# A nanobody against a Paenibacillus DUF3168 protein

The target was a DUF3168 domain-containing protein from Paenibacillus.

Target sequence: MSVIDDMVEIEAYIKALFPAAITGKQVIDEQPPANSFYIRMLNEDRETETRYHFRIDRTYQIVHFAERPDTVLANMQTIGDAVYQNEHIGPIRINGFSVSQPTMTENDLFVIIGILDTSIRQARAQETYPKINHIGVRRI

Starting nanobody: QVQLQESGGGLVQPGGSLRLSCAASGSGFSSYYFGWYRQPPGKQREWVATIVGETFTRYADSVKGRFAISRDNAKNTVYLQMNDLKPEDTAVYYCNAFRRRDESWGQGTQVTVSS

Here is the predicted structure of the unmutated complex.
């Protein structure tokens, strides 16, 4: 599952939690609107779990803007409560979530950053065998 | 790629209760986020409730404590229990299913709260 697929899943989760919010991926608008969320990939590692599976670990940044510091904090706490209760976003396992303090921007908004630690288990490529055609061809 | 059909609307007196149902057909019910929206007469559609995963719910301030959203994955159905109904709850209620870039809406069910 790609970074793009992950960001689409995370964006959908945020839209489900905050239906009126504006969302974006990777590039933050020069003047972000109030009530907006941006998802950014920070890091990726791949680790062997078994001879048949990798674990892909990714760190995502959720950047949230709003007019008040208590609003950005409360919204990040909502995300934290949801991921704690669900433990997954679609196929993405959530291993951790941490939140910064709110900071004022130059545009009279507050910004807060959430760090989402994720993992996905992915199968290794396997040797394939030719399949027997169902129309009267016998083969191993 | 779910198709949605709401039911359970009707006329009810203030203080009454209704339970709306949203039957989903198609594949992947358990992977969708579900919500309820409403459109009061002459107003824009507004958000009412969302269920994320099995049990994480959120509500608009105007309905907190009176409405409850739930889902039954075995029946592919989402519910909205509406208690202590008020005239301002009068609206067409829509079910919404959302997953990644895939969004579906039901056709709506009318709820009228009147003496």
């Amino acid at each position: 599952m790609s970074v793009i697929d992950d960001m689409v899943e995370i964006e959908a989760y945020i839209k489900a939690l905050f239906p009126a919010a504006i969302t974006g991926k990777q590039v933050i608008d020069e003047q972000p609107p109030a009530n907006s969320f941006y998802i950014r990939m920070l890091n990726e590692d791949r680790e062997t779990e078994t001879r048949y599976h990798f674990r892909i670990d990714r760190t995502y940044q959720i950047v949230h803007f709003a007019e008040r510091p208590d609003t950005v904090l409360a919204n990040m706490q909502t995300i934290g409560d949801a991921v704690y209760q669900n433990e997954h976003i679609g196929p993405i396992r959530i291993n951790g979530f941490s939140v910064s303090q709110p900071t004022m921007t130059e545009n009279d908004l507050f910004v807060i950053i959430g760090i989402l630690d994720t993992s996905i288990r992915q199968a290794r490529a396997q040797e394939t065998y030719p399949k027997i055609n169902h129309i009267g061809v016998r083969r191993i | 790629q779910v198709q949605l059909q709401e039911s359970g609307g009707g006329l009810v007196q203030p203080g009454g209760s209704l339970r709306l149902s949203c039957a989903a057909s198609g594949s992947g019910f358990s992977s969708y986020y579900f919500g309820w929206y409403r459109q009061p007469p002459g107003k824009q559609r507004e958000w009412v409730a969302t269920i994320v995963g099995e049990t994480f719910t959120r509500y608009a301030d105007s309905v907190k404590g009176r409405f409850a959203i739930s889902r039954d994955n075995a029946k592919n159905t989402v519910y909205l229990q509406m208690n202590d109904l008020k005239p301002e709850d009068t609206a067409v209620y829509y079910c919404n299913a959302f997953r990644r870039r895939d969004e579906s809406w039901g056709q709506g069910t009318q709820v009228t709260v009147s003496s």

Every structure and effect described here came from computer prediction, and none was measured.

## The helix face around target Ala16

The first mutant combined Gly53Gln and Glu54Thr in CDR2 with Phe98Leu in CDR3 (numbered sequentially, not by an antibody scheme). Swapping these in was predicted to make a stronger binder. Phe98 had lain against Ala12 and Lys15 on a target helix, whereas leucine rested on Lys15 and Ala16. Gln53 settled against target Asn86, which the glycine had only grazed, and position 54 had no lasting contact before or after. The binder's Arg100 also reached target Asp5, while its Val52 left Ala16. No single edit could be credited, and all three were carried forward as the parent, the design on which subsequent edits were made.

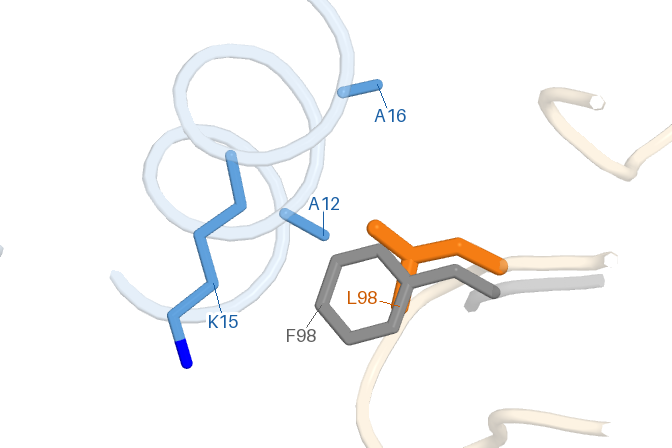
Phe98Leu beside target Ala12, Lys15 and Ala16, with the old side chain gray, the new one orange and target residues blue. Only one of the repeated predictions is pictured each time, with dashes for its possible hydrogen bonds; the discussion ignores those that don't recur across predictions.

Tyr33Asp, in CDR1, was expected to weaken binding greatly. The tyrosine had covered target Ala12, Tyr13 and Ala16, and aspartate reached only Ala16. Alanines leave a helix face flat and nonpolar, which suits a broad ring, so a short, charged side chain probably left this surface poorly covered. New hydrogen bonds from the binder's Gln53 to target Asn86 and His88 did not make up the loss.

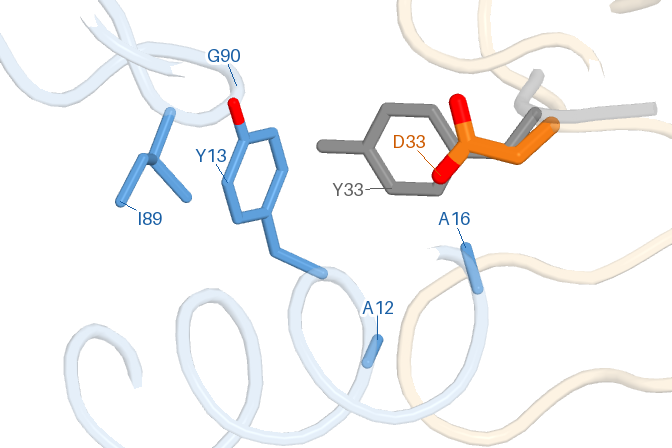
Tyr33Asp with target Ala12, Tyr13, Ala16, Ile89 and Gly90.

Within the binder, the paired Tyr33His and Leu98Pro edits sharply decreased predicted affinity. Histidine kept the tyrosine's partners, though with a smaller, more polar ring. Proline gave up target Lys15 and Ala16 and only brushed Ala12, and the binder's Arg100 lost its hold on Asp5. The lost packing at position 98 was a plausible cause, but histidine may have shared the blame.

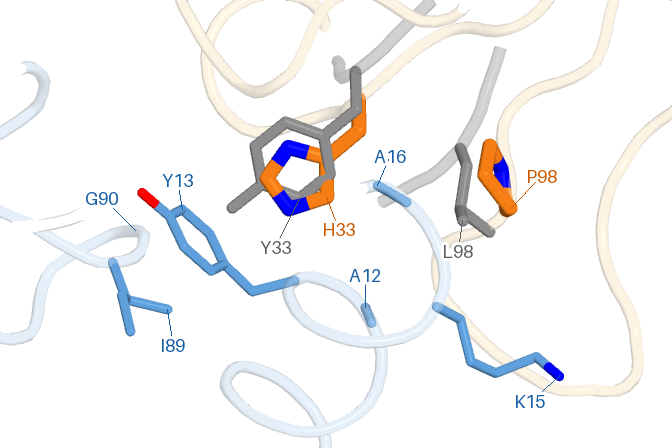
Tyr33His and Leu98Pro with target Ala12, Tyr13, Lys15, Ala16, Ile89 and Gly90.

## CDR2 and the surface around target Leu17

The Val52Leu mutant, modelled in complex with the target, appeared to be a stronger binder. Both valine and leucine sat against target Tyr13 and Leu17, so the gain came without a new partner for this residue. Leucine's extra carbon and longer reach may have filled the hydrophobic space more snugly. Nearby, the binder's Thr54 took over from Gln53 in contacting target Asn86. Leu52 was kept, and this mutant became the parent.

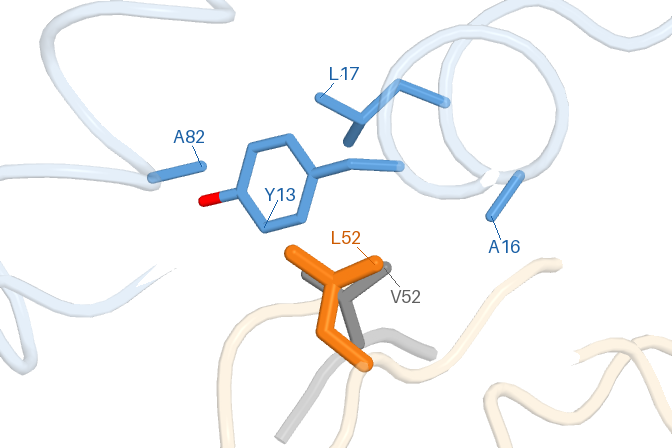
Val52Leu with target Tyr13, Ala16, Leu17 and Ala82.

The prediction for Tyr33Val, Leu52Tyr and Phe56Ile together placed the mutant far below the parent. It yielded no reliable binding arrangement, so its contacts could not be read. In the parent, these binder residues formed a largely nonpolar surface, with Phe56 stretching from target Leu17 to Thr78, Asp81, Ala82 and Gln85 on another helix. Removing two rings and adding one where leucine had fitted probably spoiled the match in shape, though the edits could not be judged separately.

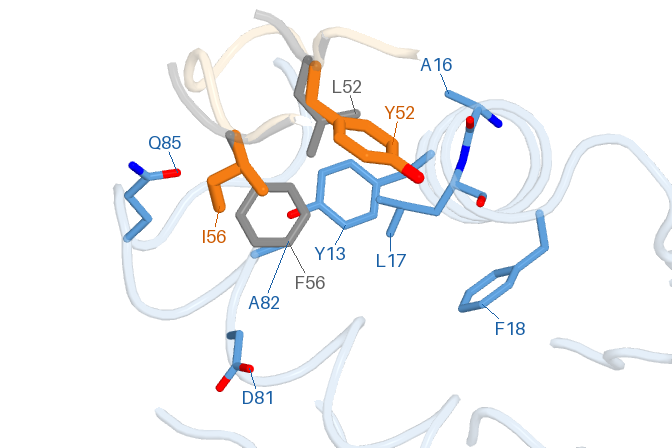
Phe56Ile and Leu52Tyr laid onto the parent's pose, with target Tyr13, Ala16, Leu17, Phe18, Asp81, Ala82 and Gln85.

## CDR3 along the helix from target Val8 to Ala16

Swapping in Arg101Lys was predicted to leave an about equally good binder. Lysine leaned on target Val8 just as arginine had. Both have a long aliphatic stem and a positive tip, and this contact apparently did not need arginine's guanidinium group. The parent kept Arg101.

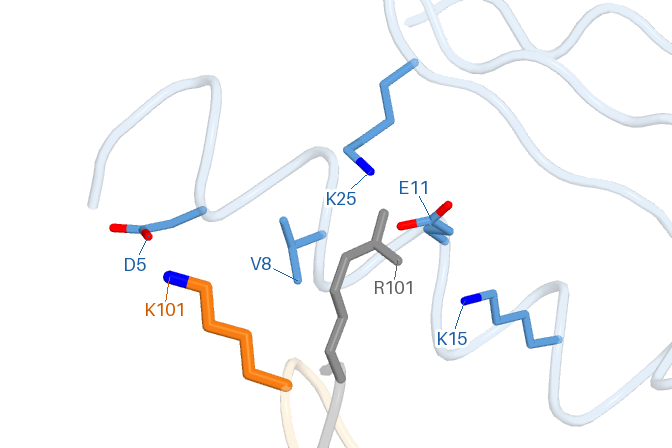
Arg101Lys with target Asp5, Val8, Glu11, Lys15 and Lys25.

Arg100Trp was expected to weaken binding. Arginine had formed a salt bridge with target Glu9. Tryptophan spread across Asp5, Val8 and Glu9, touching more of the helix but losing that bridge. A bulky, mostly nonpolar ring was probably a poor neighbor for acidic side chains, which are costly to shield from water without a polar partner.

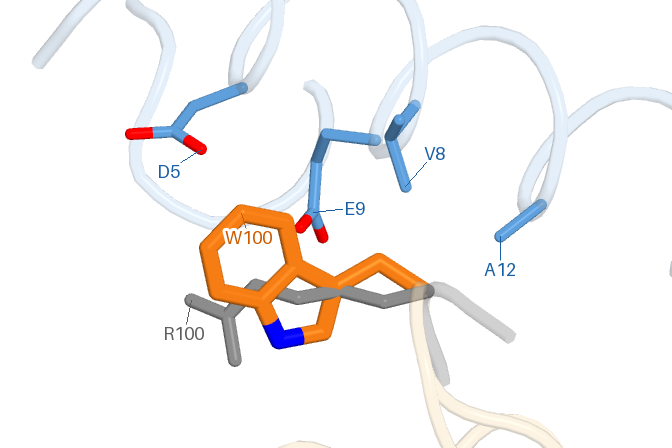
Arg100Trp with target Asp5, Val8, Glu9 and Ala12.

The Leu98Val edit decreased the binder's predicted affinity. Leucine had reached target Lys15 and Ala16, whereas valine, like proline before it, made only glancing contact with Ala12. Valine is also hydrophobic, so the likely problem was reach: it is shorter and branches close to the backbone.

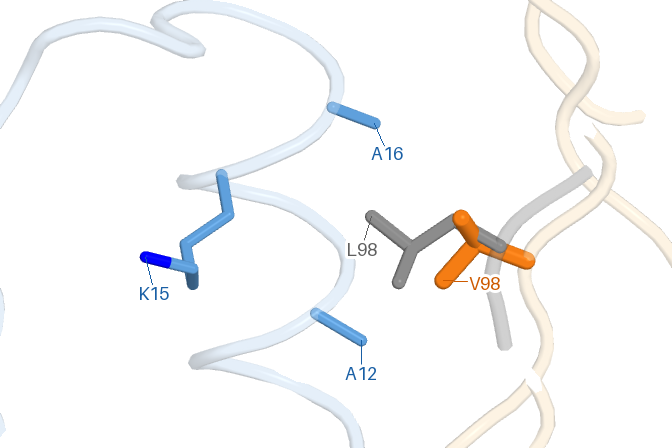
Leu98Val with target Ala12, Lys15 and Ala16.

## CDR2 and the helix bearing target Gln85

The mutant carrying Leu52Lys, Phe56Tyr and Arg99Gln was modelled as a much weaker binder. No trustworthy pose emerged, so any explanation rested on the parent's structure. There, lysine would have brought a charge against target Tyr13 and Leu17, and tyrosine would have added a hydroxyl to the well-packed ring at position 56. Arg99 had scarcely met target Ala12, which made it a less likely culprit, but none of the edits was tested alone.

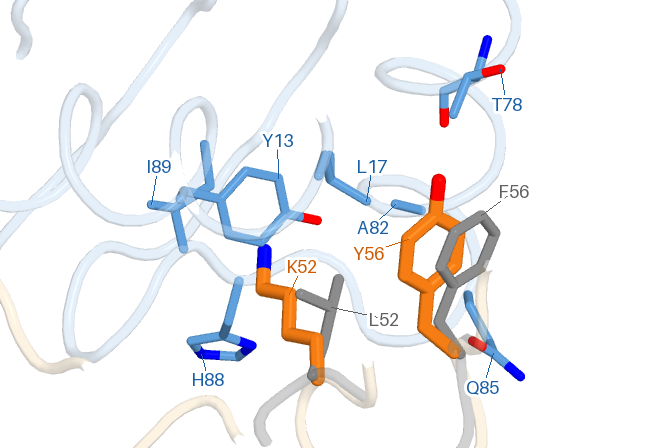
Phe56Tyr and Leu52Lys laid onto the parent's pose, with target Tyr13, Leu17, Thr78, Ala82, Gln85, His88 and Ile89.

Taken together, Gly28Asp in CDR1 and Thr55Gly in CDR2 placed the next mutant above the parent in predicted binding. The contacts did not readily explain this. Position 28 had no stable target contact in either form, and glycine at 55 gave up threonine's hydrogen bond to target Gln85, while the binder's Leu98 gained contact with Ala12. Glycine might have eased the turn in CDR2, but that was conjecture, and the aspartate could also have contributed. Both edits passed into the new parent.

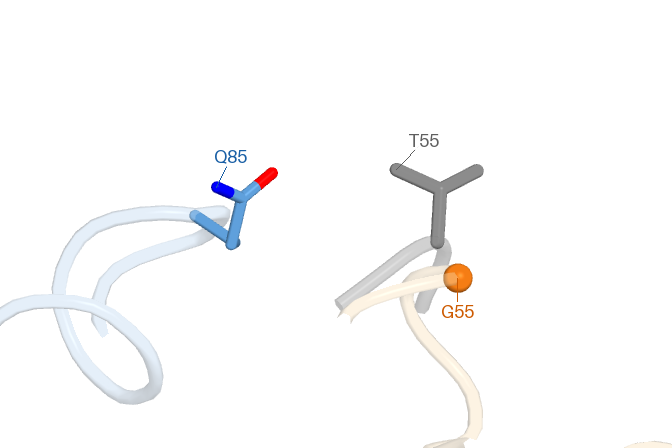
Thr55Gly beside target Gln85.

Swapping in Phe56Asn was predicted to leave a far weaker binder. The phenyl ring had lain across target Leu17, Thr78, Asp81, Ala82 and Gln85, while asparagine merely skimmed Ala82 and Gln85. The binder's Arg58 picked up contacts with Leu17 and Thr78 without rescuing the design. As a lone edit, this was the clearest evidence that position 56 mattered, probably because a small polar amide could not replace the ring's broad hydrophobic surface.

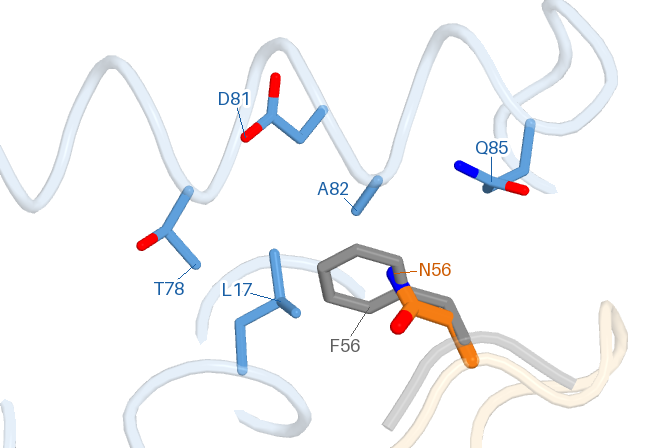
Phe56Asn with target Leu17, Thr78, Asp81, Ala82 and Gln85.

## Target Glu9 and the central patches

Arg100His was expected to leave binding about as it was. Histidine replaced the salt bridge to target Glu9 with a hydrogen bond and also rested on Val8, while the binder's Leu98 slipped off Ala12. Set beside the tryptophan mutant, this suggested that Glu9 needed a polar partner but not necessarily a full positive charge. Arg100 stayed in the parent.

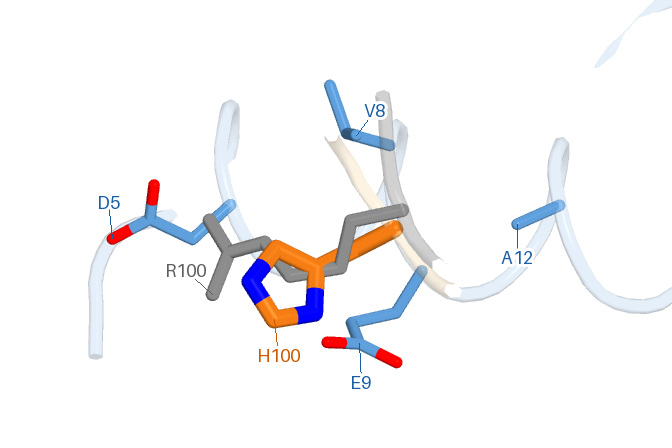
Arg100His with target Asp5, Val8, Glu9 and Ala12.

Combining Leu52Tyr with Leu98Phe greatly decreased the binder's predicted affinity. The complex could not be modelled with confidence. The leucines had contacted target Tyr13 and Leu17 from position 52, and Ala12, Lys15 and Ala16 from position 98. Since Phe98 had been compatible with a defined pose in the starting design, suspicion fell more on Tyr52, which may have been too bulky for its site. It was never tried alone, however.

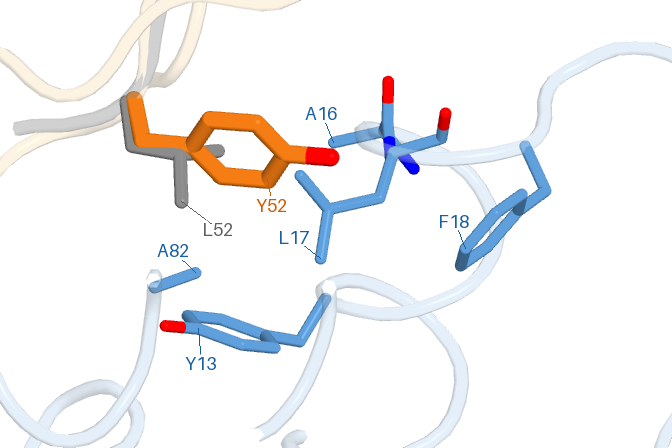
Leu52Tyr laid onto the parent's pose, with target Tyr13, Ala16, Leu17, Phe18 and Ala82.

The mutant with Phe56Glu, Arg100Lys and Arg101Gly looked like a much weaker binder in the model. It too lacked a dependable pose. Glutamate would have put a negative charge near target Asp81 and removed the ring covering Leu17 and Ala82, a likely liability given the asparagine result. Lysine could in principle still have paired with target Glu9, whereas glycine had no side chain to offer Val8. Their separate effects remained unknown.

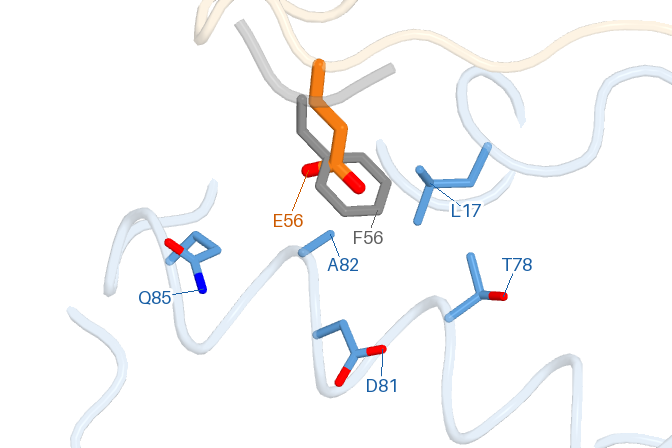
Phe56Glu with target Leu17, Thr78, Asp81, Ala82 and Gln85.

## The flanks of CDR2

The prediction for Gln53Asn with Arg58Asp placed the mutant about level with the parent. Gln53 had only grazed target Gly90, and asparagine made no persistent contact. Arg58 had hydrogen-bonded to the backbone of target Leu17 and lain against Phe18, whereas aspartate just brushed Thr78. Losing those interactions at little apparent cost suggested that they were dispensable, unless the two edits offset each other. Neither was adopted.

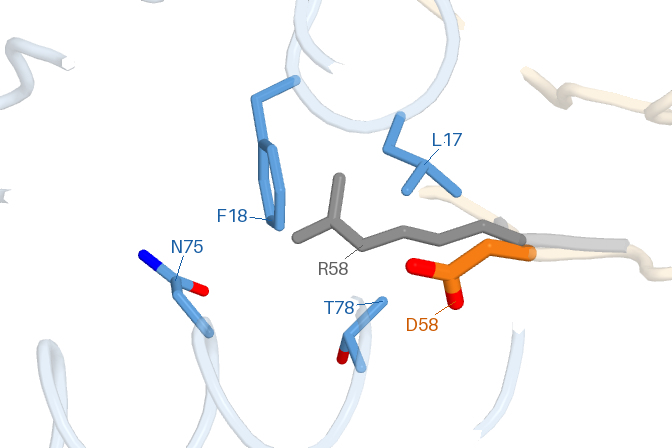
Arg58Asp with target Leu17, Phe18, Asn75 and Thr78.

## The interface as a whole

The best design carried Gly28Asp, Val52Leu, Gly53Gln, Glu54Thr, Thr55Gly and Phe98Leu. It was predicted to bind far better than the starting nanobody, with a confidently modelled interface.

Final nanobody: QVQLQESGGGLVQPGGSLRLSCAASGSDFSSYYFGWYRQPPGKQREWVATILQTGFTRYADSVKGRFAISRDNAKNTVYLQMNDLKPEDTAVYYCNALRRRDESWGQGTQVTVSS

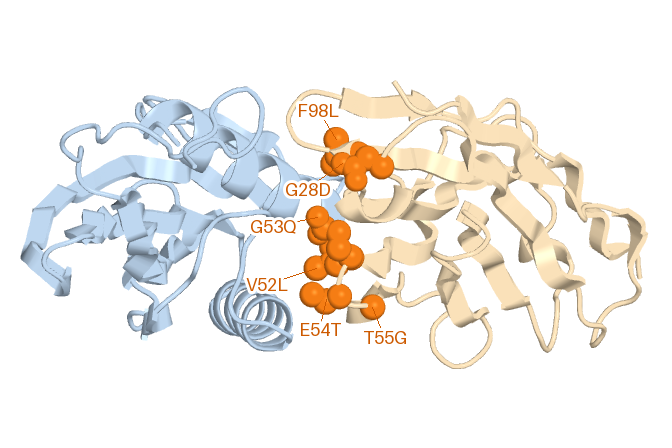
The whole final complex, with the target pale blue, the binder pale orange and side chains that differ from the start as orange spheres.

The predictions favored close nonpolar cover of the target surface formed by Ala12, Tyr13, Ala16, Leu17 and Ala82. Binder positions 33, 52, 56 and 98 carried this interface, with aromatic rings at 33 and 56, leucine in preference to valine at 52, and a hydrophobic residue long enough to reach target Lys15 and Ala16 at 98. Position 100 did best with a polar partner for target Glu9, either arginine or histidine. The binder's Thr50 bonded to the backbone of target Ala16, and its framework Tyr37 and Trp47 met Pro19, but these were never varied.

The predictions argued against small polar or acidic residues at 33 and 56, short side chains at 98 and tryptophan at 100. Tyrosine and lysine at 52 also looked unfavorable, though only in combination with other edits. There appeared to be more freedom at 53, 58 and 101, and the hydrogen bond from position 55 was not needed for the best predicted binding.